The target, a Babesia protein (or one domain of it) annotated with PBS lyase HEAT-like and Armadillo-type repeats: MDSIEKLVEGFDKLDGFSKPSADILEGILLRNDVKLSTQLRALYYCRDLDIGDCTRILKAALNIHFDTFLRHEIAYVLGQAGCVDAGDVLANLLFDINEDPMVRHEAAEALAALGDTKYIELVKLLSVNVMV

The starting antibody Fv, numbered sequentially along each chain: VH: DVQLQESGPSLVKPSQTLSLTCSVTGDSIRSDKWSWIRKFPGNRLEYMGYVGYEDRTYYNPSLKSRISITRDTSKNQYYLDLNSVTTEDTATYYCANGYLNYWGQGTLVTVSA VL: DIVLTQSPATLSVTPGNSVSLSCRASQSVSLNLHWYQQKSHESPRLLIKYLILLESGIPSRFRGRGRGTRFRLSINSVETEDFGMYFCQQRYTRNLTFGGGTKLEIK

Computed backbone of the complex, before any changes:
């Protein structure tokens, strides 16, 4: 069993006062040799980080991972965790024609979830400009 | 936040390889794609290419196989190598991130005998 | 390659007046059109991304508009620090291209 896998399995035993640190989660999420299920568990723990750390780590993870499902879930977490500074990162996903349509769709959902009116207007403008 | 700085020679002879370094501070270079852009005399800007995830690259077709962009994540640096330069490669060279919202200060490289 | 054609090449204006700079793309770039300012001896500075989004710290007198292949940058009540070069740039394809620039100068 991978030592990273054992480390992440240990997180489930932490209470609300002993959550994994940003450094630990960053160390896992910036690896490309960790299996998808372990990466997803580490990703969902990022929701409990300070918004600045969550945004920084997940922005970096998007440049490392190209598994469609993981990328989709990163975009989802950015919106769900209220990462208000992730607007540019999510817009970059949405406007990348080489990005998987499911990831692009989730980026639009995350922008809407963040609630910043300028990005909501951008998403609306895209809908008028481009046939879905 | 993110700061980029170019370094390398200011003068290169024709037929040689132009080699530049970009040092990045304030974030890990794993967090973005990293680009080179050049500005010719007369204010024409040309996108040269990038290096990103897993050392994947994109190069401007006009530079054909003369260009190489590489990175060293342990030094937080990335590099431009442009082979077989001519006087037409004289320009100010900028490093920037993939979305071109962070730029280095630029470095003038003159190609002259 | 997507060619961006900027006009005029030079635009002379008295401070306090408003201007509009044109950028035309050889094909649709959707909203993936961006504007940069470059003053003498400085690096390019991103002003507007994705047609309409002001970069942080950019004054609201700058406005982007357009659709498809025709784009404009408006500067309301030009200030003396606004003089310099302006470039449009597309990121619709990985082969990013810039317009030839418009020089905004004092009349």
């Amino acid at each position: 069993m991978d030592s990273i896998e054992k480390l992440v399995e240990g997180f489930d035993k932490l209470d609300g006062f002993s959550k994994p640190s940003a450094d630990i989660l960053e160390g896992i999420l910036l690896r490309n040799d960790v299996k998808l299920s372990t990466q997803l568990r580490a990703l969902y723990y990022c929701r409990d980080l300070d918004i600045g750390d969550c945004t920084r780590i997940l922005k970096a993870a998007l440049n490392i991972h190209f598994d469609t499902f993981l990328r989709h879930e990163i975009a989802y977490v950015l919106g769900q965790a209220g990462c208000v500074d992730a607007g540019d990162v999510l817009a970059n996903l949405l406007f990348d024609i080489n990005e998987d349509p499911m990831v692009r769709h989730e980026a639009a959902e995350a922008l809407a979830a963040l609630g910043d009116t300028k990005y909501i207007e951008l998403v609306k403008l895209l809908s008028v400009n481009v046939m879905v | 936040d993110v700061q980029l700085q170019e370094s390398g020679p200011s003068l290169v002879k024709p037929s040689q390889t132009l080699s530049l370094t970009c040092s990045v501070t304030g974030d890990s270079i794993r967090s973005d794609k990293w680009s080179w852009i050049r500005k010719f005399p007369g204010n024409r800007l040309e996108y040269m290419g990038y290096v990103g995830y897993e050392d994947r690259t994109y190069y401007n077709p006009s530079l054909k196989s003369r260009i190489s962009i590489t990175r060293d994540t342990s030094k937080n640096q990335y590099y431009l190598d442009l082979n077989s330069v001519t006087t037409e490669d004289t320009a100010t060279y900028y490093c920037a991130n993939g979305y071109l919202n962070y730029w280095g200060q630029g470095t003038l490289v003159t190609v002259s005998a | 390659d997507i060619v961006l054609t900027q006009s005029p090449a030079t635009l002379s204006v008295t401070p306090g007046n408003s201007v509009s700079l044109s950028c035309r793309a050889s094909q649709s770039v959707s909203l993936n059109l961006h504007w940069y300012q470059q003053k003498s001896h400085e690096s390019p500075r991103l002003l507007i991304k994705y047609l309409i989004l002001l970069e942080s710290g950019i004054p609201s007198r700058f406005r982007g508009r357009g659709r498809g292949t025709r784009f404009r940058l408006s500067i309301n009540s030009v200030e003396t620090e606004d003089f310099g070069m302006y470039f449009c740039q597309q990121r619709y394809t990985r082969n990013l291209t810039f317009g030839g620039g418009t020089k905004l100068e004092i009349k």

The site had two parts. The light chain covered a largely hydrophobic helical surface formed by target A91, F95, L122, L125 and L126, with D88 and N92 alongside. The heavy chain reached target N32, N63, I64 and F66. All structures and binding effects described here were computed, not measured. Each step was compared with the parent, the best design up to that point.

The first step was light Y50->N, in CDR-L2. The tyrosine lay against target A91, F95 and L122 and hydrogen-bonded to N92. The variant was a far poorer predicted binder and could not be placed reliably on the target. Asparagine can form hydrogen bonds, but it was probably too short and polar to replace the ring.

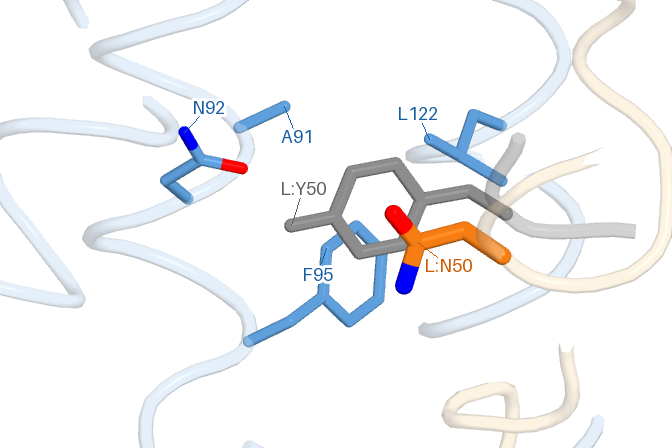
Light Y50->N beside target A91, N92, F95 and L122, with the old side chain gray, the new one orange and target residues blue. Only one of the repeated predictions is pictured each time, with dashes for its possible hydrogen bonds; the text follows the consensus of the predictions, so the two can differ.

Light Y50->E replaced the same ring, facing the same four residues, with an acid. This too gave a far poorer predicted binder, with no dependable binding geometry. Both substitutions suggested that this pocket needed a large, mostly nonpolar side chain, and burying a charge may have added to the cost.

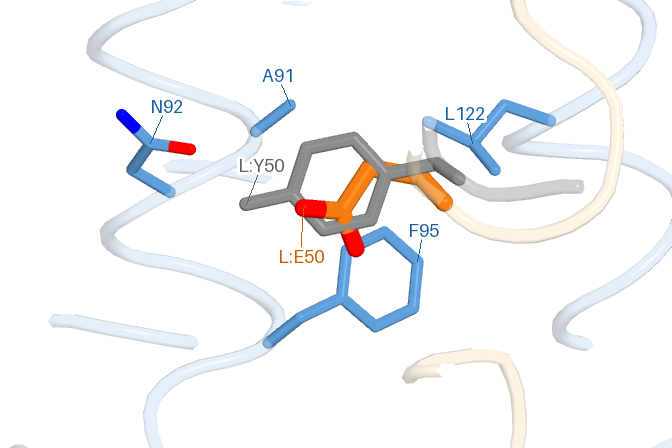
Light Y50->E with target A91, N92, F95 and L122.

Heavy D55->R reversed the charge of a CDR-H2 residue that had no lasting contact with the target. The result was a better predicted binder and became the parent. The arginine made no steady contact either, but nearby heavy Y53 shifted its packing from target F66 to N32. The benefit may have come indirectly, through the position of the loop.

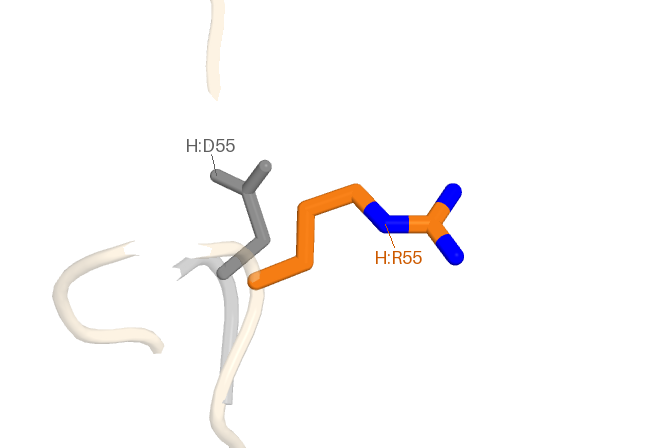
Heavy D55->R, with no target residue near enough to draw.

The next step combined heavy R56->Q with light Y50->F/I52->L/L53->A. Heavy R56 had rested on target F66, and light Y50 had filled its pocket by N92. Light I52 had covered target L122 and L125, and light L53 had met K118, Y119 and L122. Together these made a far poorer predicted binder whose placement was uncertain. Losing the tyrosine hydroxyl or the leucine's bulk could have mattered, but no single change could be blamed.

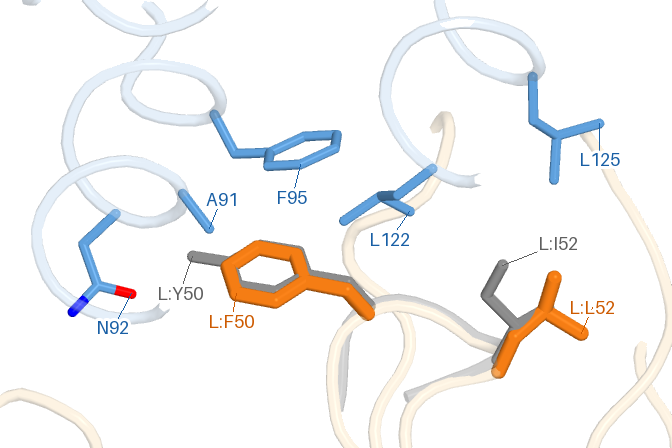
Light Y50->F/I52->L, overlaid on the parent's pose, with target A91, N92, F95, L122 and L125.

Light V29->L enlarged a CDR-L1 residue that lay outside the interface. Predicted binding was essentially unchanged, and the parent was kept. Leucine also stayed clear of the target, so the extra carbon apparently had nothing to add.

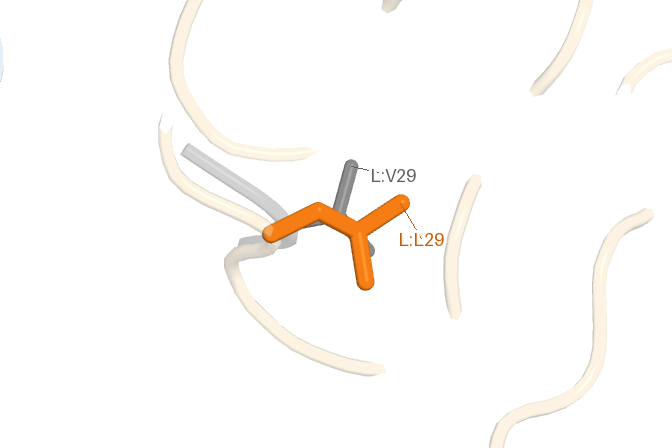
Light V29->L, with no target residue within drawing range.

Heavy R30->G/D32->F/Y99->F was then paired with light L31->M. Heavy R30 had grazed target N63 and I64, heavy D32 had grazed K59 and N63, and heavy Y99 had leaned on N92. Light L31 had sat against target F95, L125 and L126. A far poorer predicted binder resulted, without a trustworthy model of the complex. Putting a large ring in place of a small acid was one plausible cause among four inseparable changes.

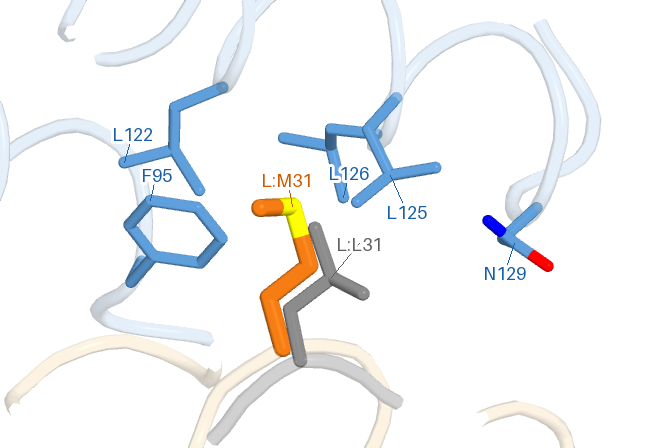
Light L31->M, overlaid on the parent's pose, with target F95, L122, L125, L126 and N129.

Heavy Y53->F came together with light L31->E/N32->Y/Y50->F. Heavy Y53 had hydrogen-bonded to target N32 and packed against it and I64. Light L31 and Y50 had flanked target F95, while light N32 had hydrogen-bonded to its backbone. The combination was a far poorer predicted binder and found no convincing pose. It altered three hydrogen-bonding side chains and put a charge on the hydrophobic surface, any of which might have contributed.

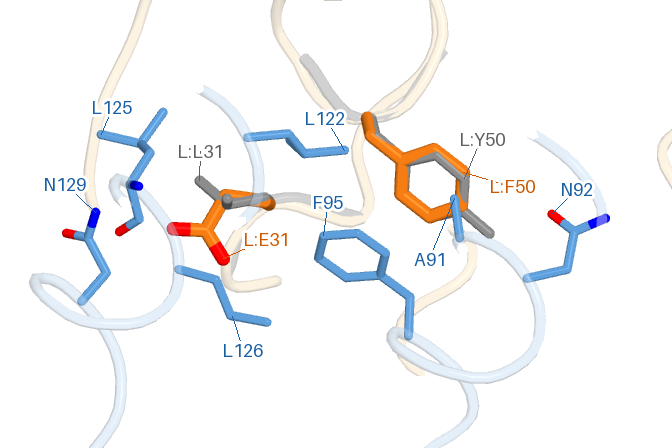
Light L31->E/Y50->F, overlaid on the parent's pose, with target A91, N92, F95, L122, L125, L126 and N129.

Heavy Y99->R exchanged the CDR-H3 ring resting on target N92 for a flexible cation. On its own, this produced a far poorer predicted binder, and the pose became unreliable. Although target D88 was nearby, so was K59, and arginine probably could not reproduce the ring's fit between them.

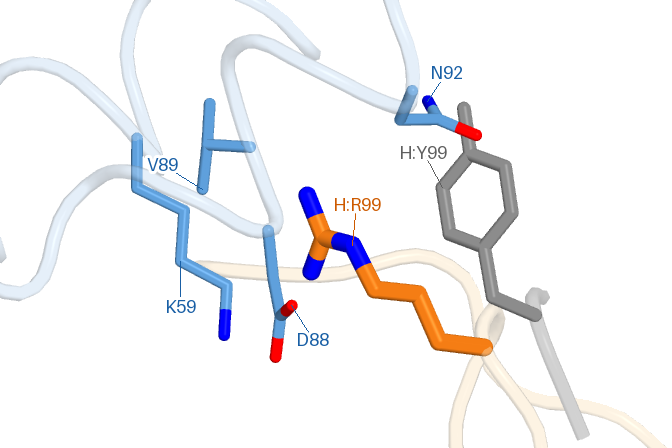
Heavy Y99->R with target K59, D88, V89 and N92.

Heavy D32->L changed the CDR-H1 acid that only brushed target K59 and N63. This was a far poorer predicted binder, again with no well-defined complex. Such slight contacts did not explain so large a loss. The aspartate may have complemented the charge of K59 or supported its own loop, roles that neither leucine nor the earlier phenylalanine would be likely to fill.

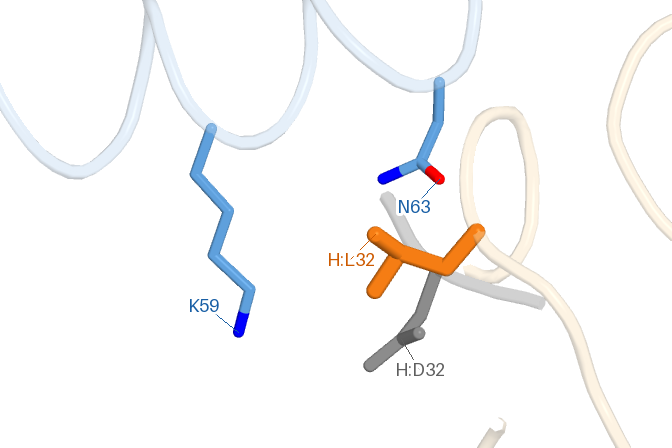
Heavy D32->L, overlaid on the parent's pose, with target K59 and N63.

Light L31->M/N32->G/L51->I/L53->Q reworked two loops. Light L31 had packed against target F95, L125 and L126, and light N32 had bonded to the F95 backbone. Light L51 had skimmed target L125, and light L53 had reached K118, Y119 and L122. The variant proved a far poorer predicted binder, and its position on the target was unresolved. Glycine removed a hydrogen-bonding group and glutamine made a hydrophobic contact polar, though neither was tested alone.

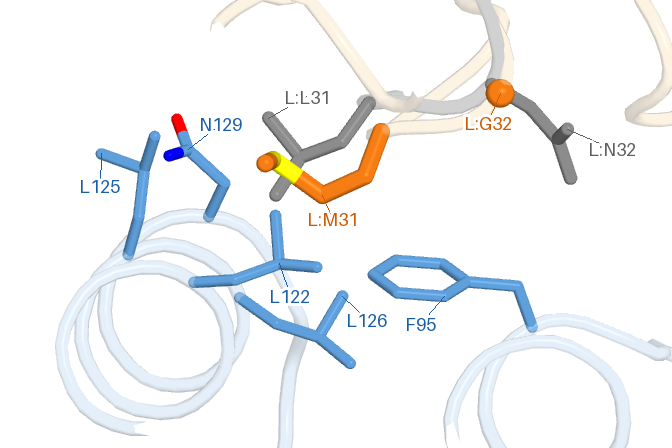
Light L31->M/N32->G, overlaid on the parent's pose, with target F95, L122, L125, L126 and N129.

Heavy R56->D shortened the CDR-H2 side chain lying on target F66 and reversed its charge. It yielded a far better predicted binder, which became the parent. Aspartate still packed against F66, so the contacts did not account for the gain. With arginine now at heavy 55, an acid next door may have suited the loop better than a second positive charge.

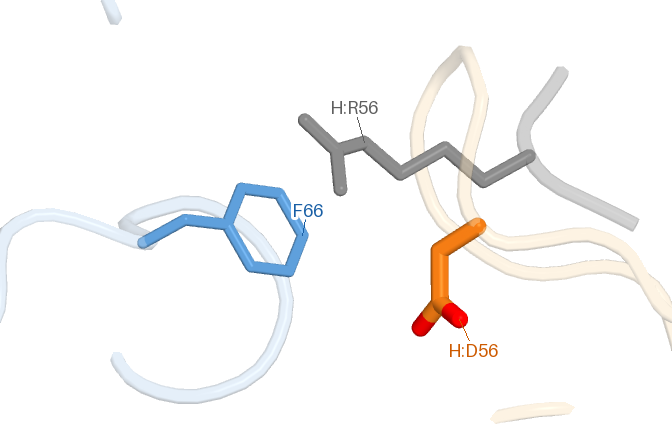
Heavy R56->D with target F66.

Heavy R30->I/L100->F was combined with light E55->Q/T93->S. In this parent, heavy R30 packed against target L30 and hydrogen-bonded to its backbone, while light E55 sat near the like-charged target D88. The other two had no steady target contact. The outcome was a better predicted binder, and all four changes were carried forward. Heavy I30 only brushed target A60 and N63, and the other new residues stayed off the target. However, light K49 gained a hydrogen bond to target N92, and light R94 packed against N98. Relief of repulsion at D88 was a plausible contributor, but it was not isolated.

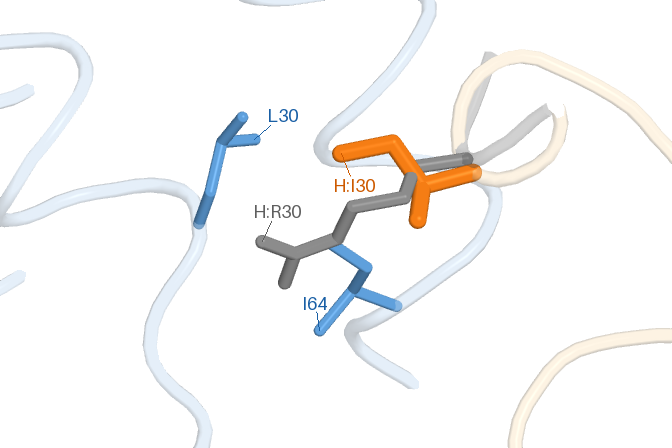
Heavy R30->I with target L30 and I64.

Light L31->E, this time alone, replaced the leucine against target F95, L125 and L126. It was a poorer predicted binder than the parent. Glutamate kept L125 and formed a hydrogen bond to target N129, but lost F95 and L126. The new polar contact apparently did not repay the lost hydrophobic packing.

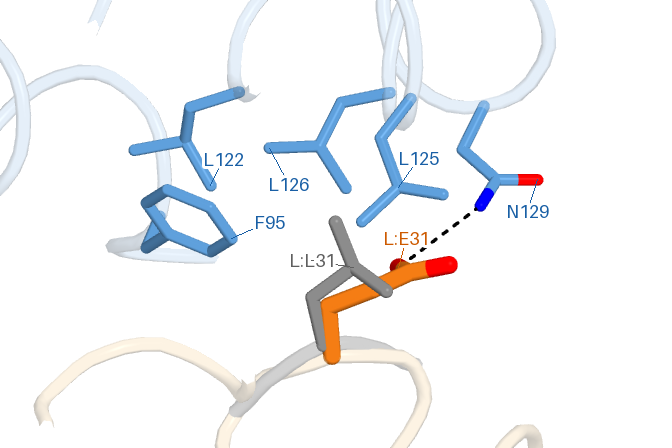
Light L31->E with target F95, L122, L125, L126 and N129.

Heavy E54->R changed a CDR-H2 residue that hydrogen-bonded to target N32. This left a poorer predicted binder, so the parent stood. Arginine packed against target N32, I64 and F66 and bonded to the I64 backbone, but the original hydrogen bond vanished, and heavy Y53 lost both its bond and its packing with N32. The longer side chain seemed to gain contacts at its neighbor's expense.

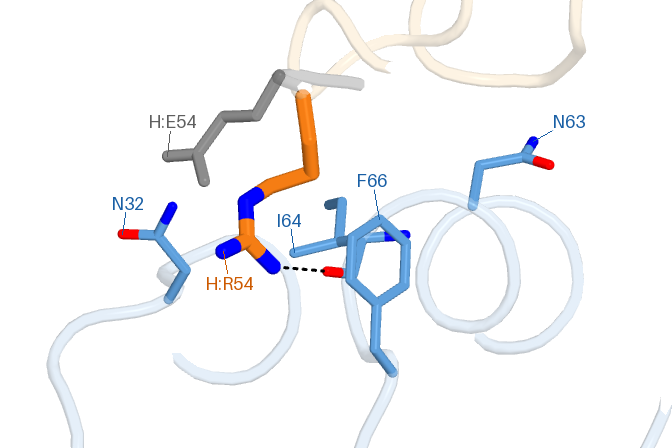
Heavy E54->R with target N32, N63, I64 and F66.

The best design overall carried heavy R30->I/D55->R/R56->D/L100->F and light E55->Q/T93->S. It was a far better predicted binder than the start, with a confidently modelled interface.

Its sequence was: VH: DVQLQESGPSLVKPSQTLSLTCSVTGDSIISDKWSWIRKFPGNRLEYMGYVGYERDTYYNPSLKSRISITRDTSKNQYYLDLNSVTTEDTATYYCANGYFNYWGQGTLVTVSA VL: DIVLTQSPATLSVTPGNSVSLSCRASQSVSLNLHWYQQKSHESPRLLIKYLILLQSGIPSRFRGRGRGTRFRLSINSVETEDFGMYFCQQRYSRNLTFGGGTKLEIK

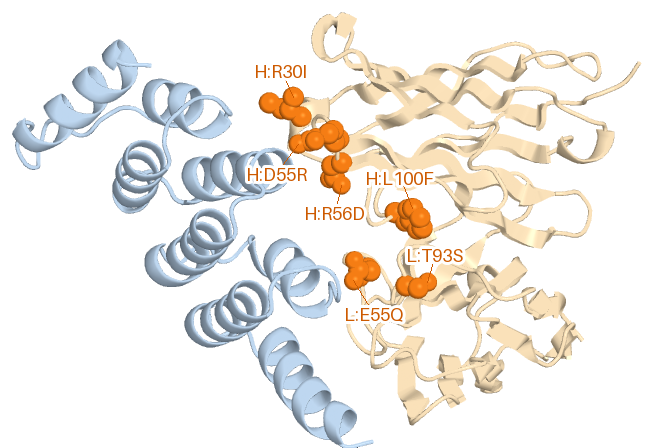
The final complex, with the target pale blue, the binder pale orange and the side chains that differ from the start as orange spheres.

The predictions favored keeping the target's hydrophobic surface covered, with tyrosine at light 50 and leucine at light 31. Light I52 and L53 extended that cover, and light N32 bonded to the F95 backbone, though these three were only changed in groups. Near target D88, the favored design paired light K49 with a neutral residue at light 55. On the heavy chain, the predictions favored the ring of Y99 against target N92, aspartate at 32, and Y53 and E54 both bonding to target N32, followed by R55 and D56 in the same loop. They disfavored small polar or acidic replacements on the hydrophobic surface, leucine at heavy 32, and arginine at heavy 54, 56 or 99.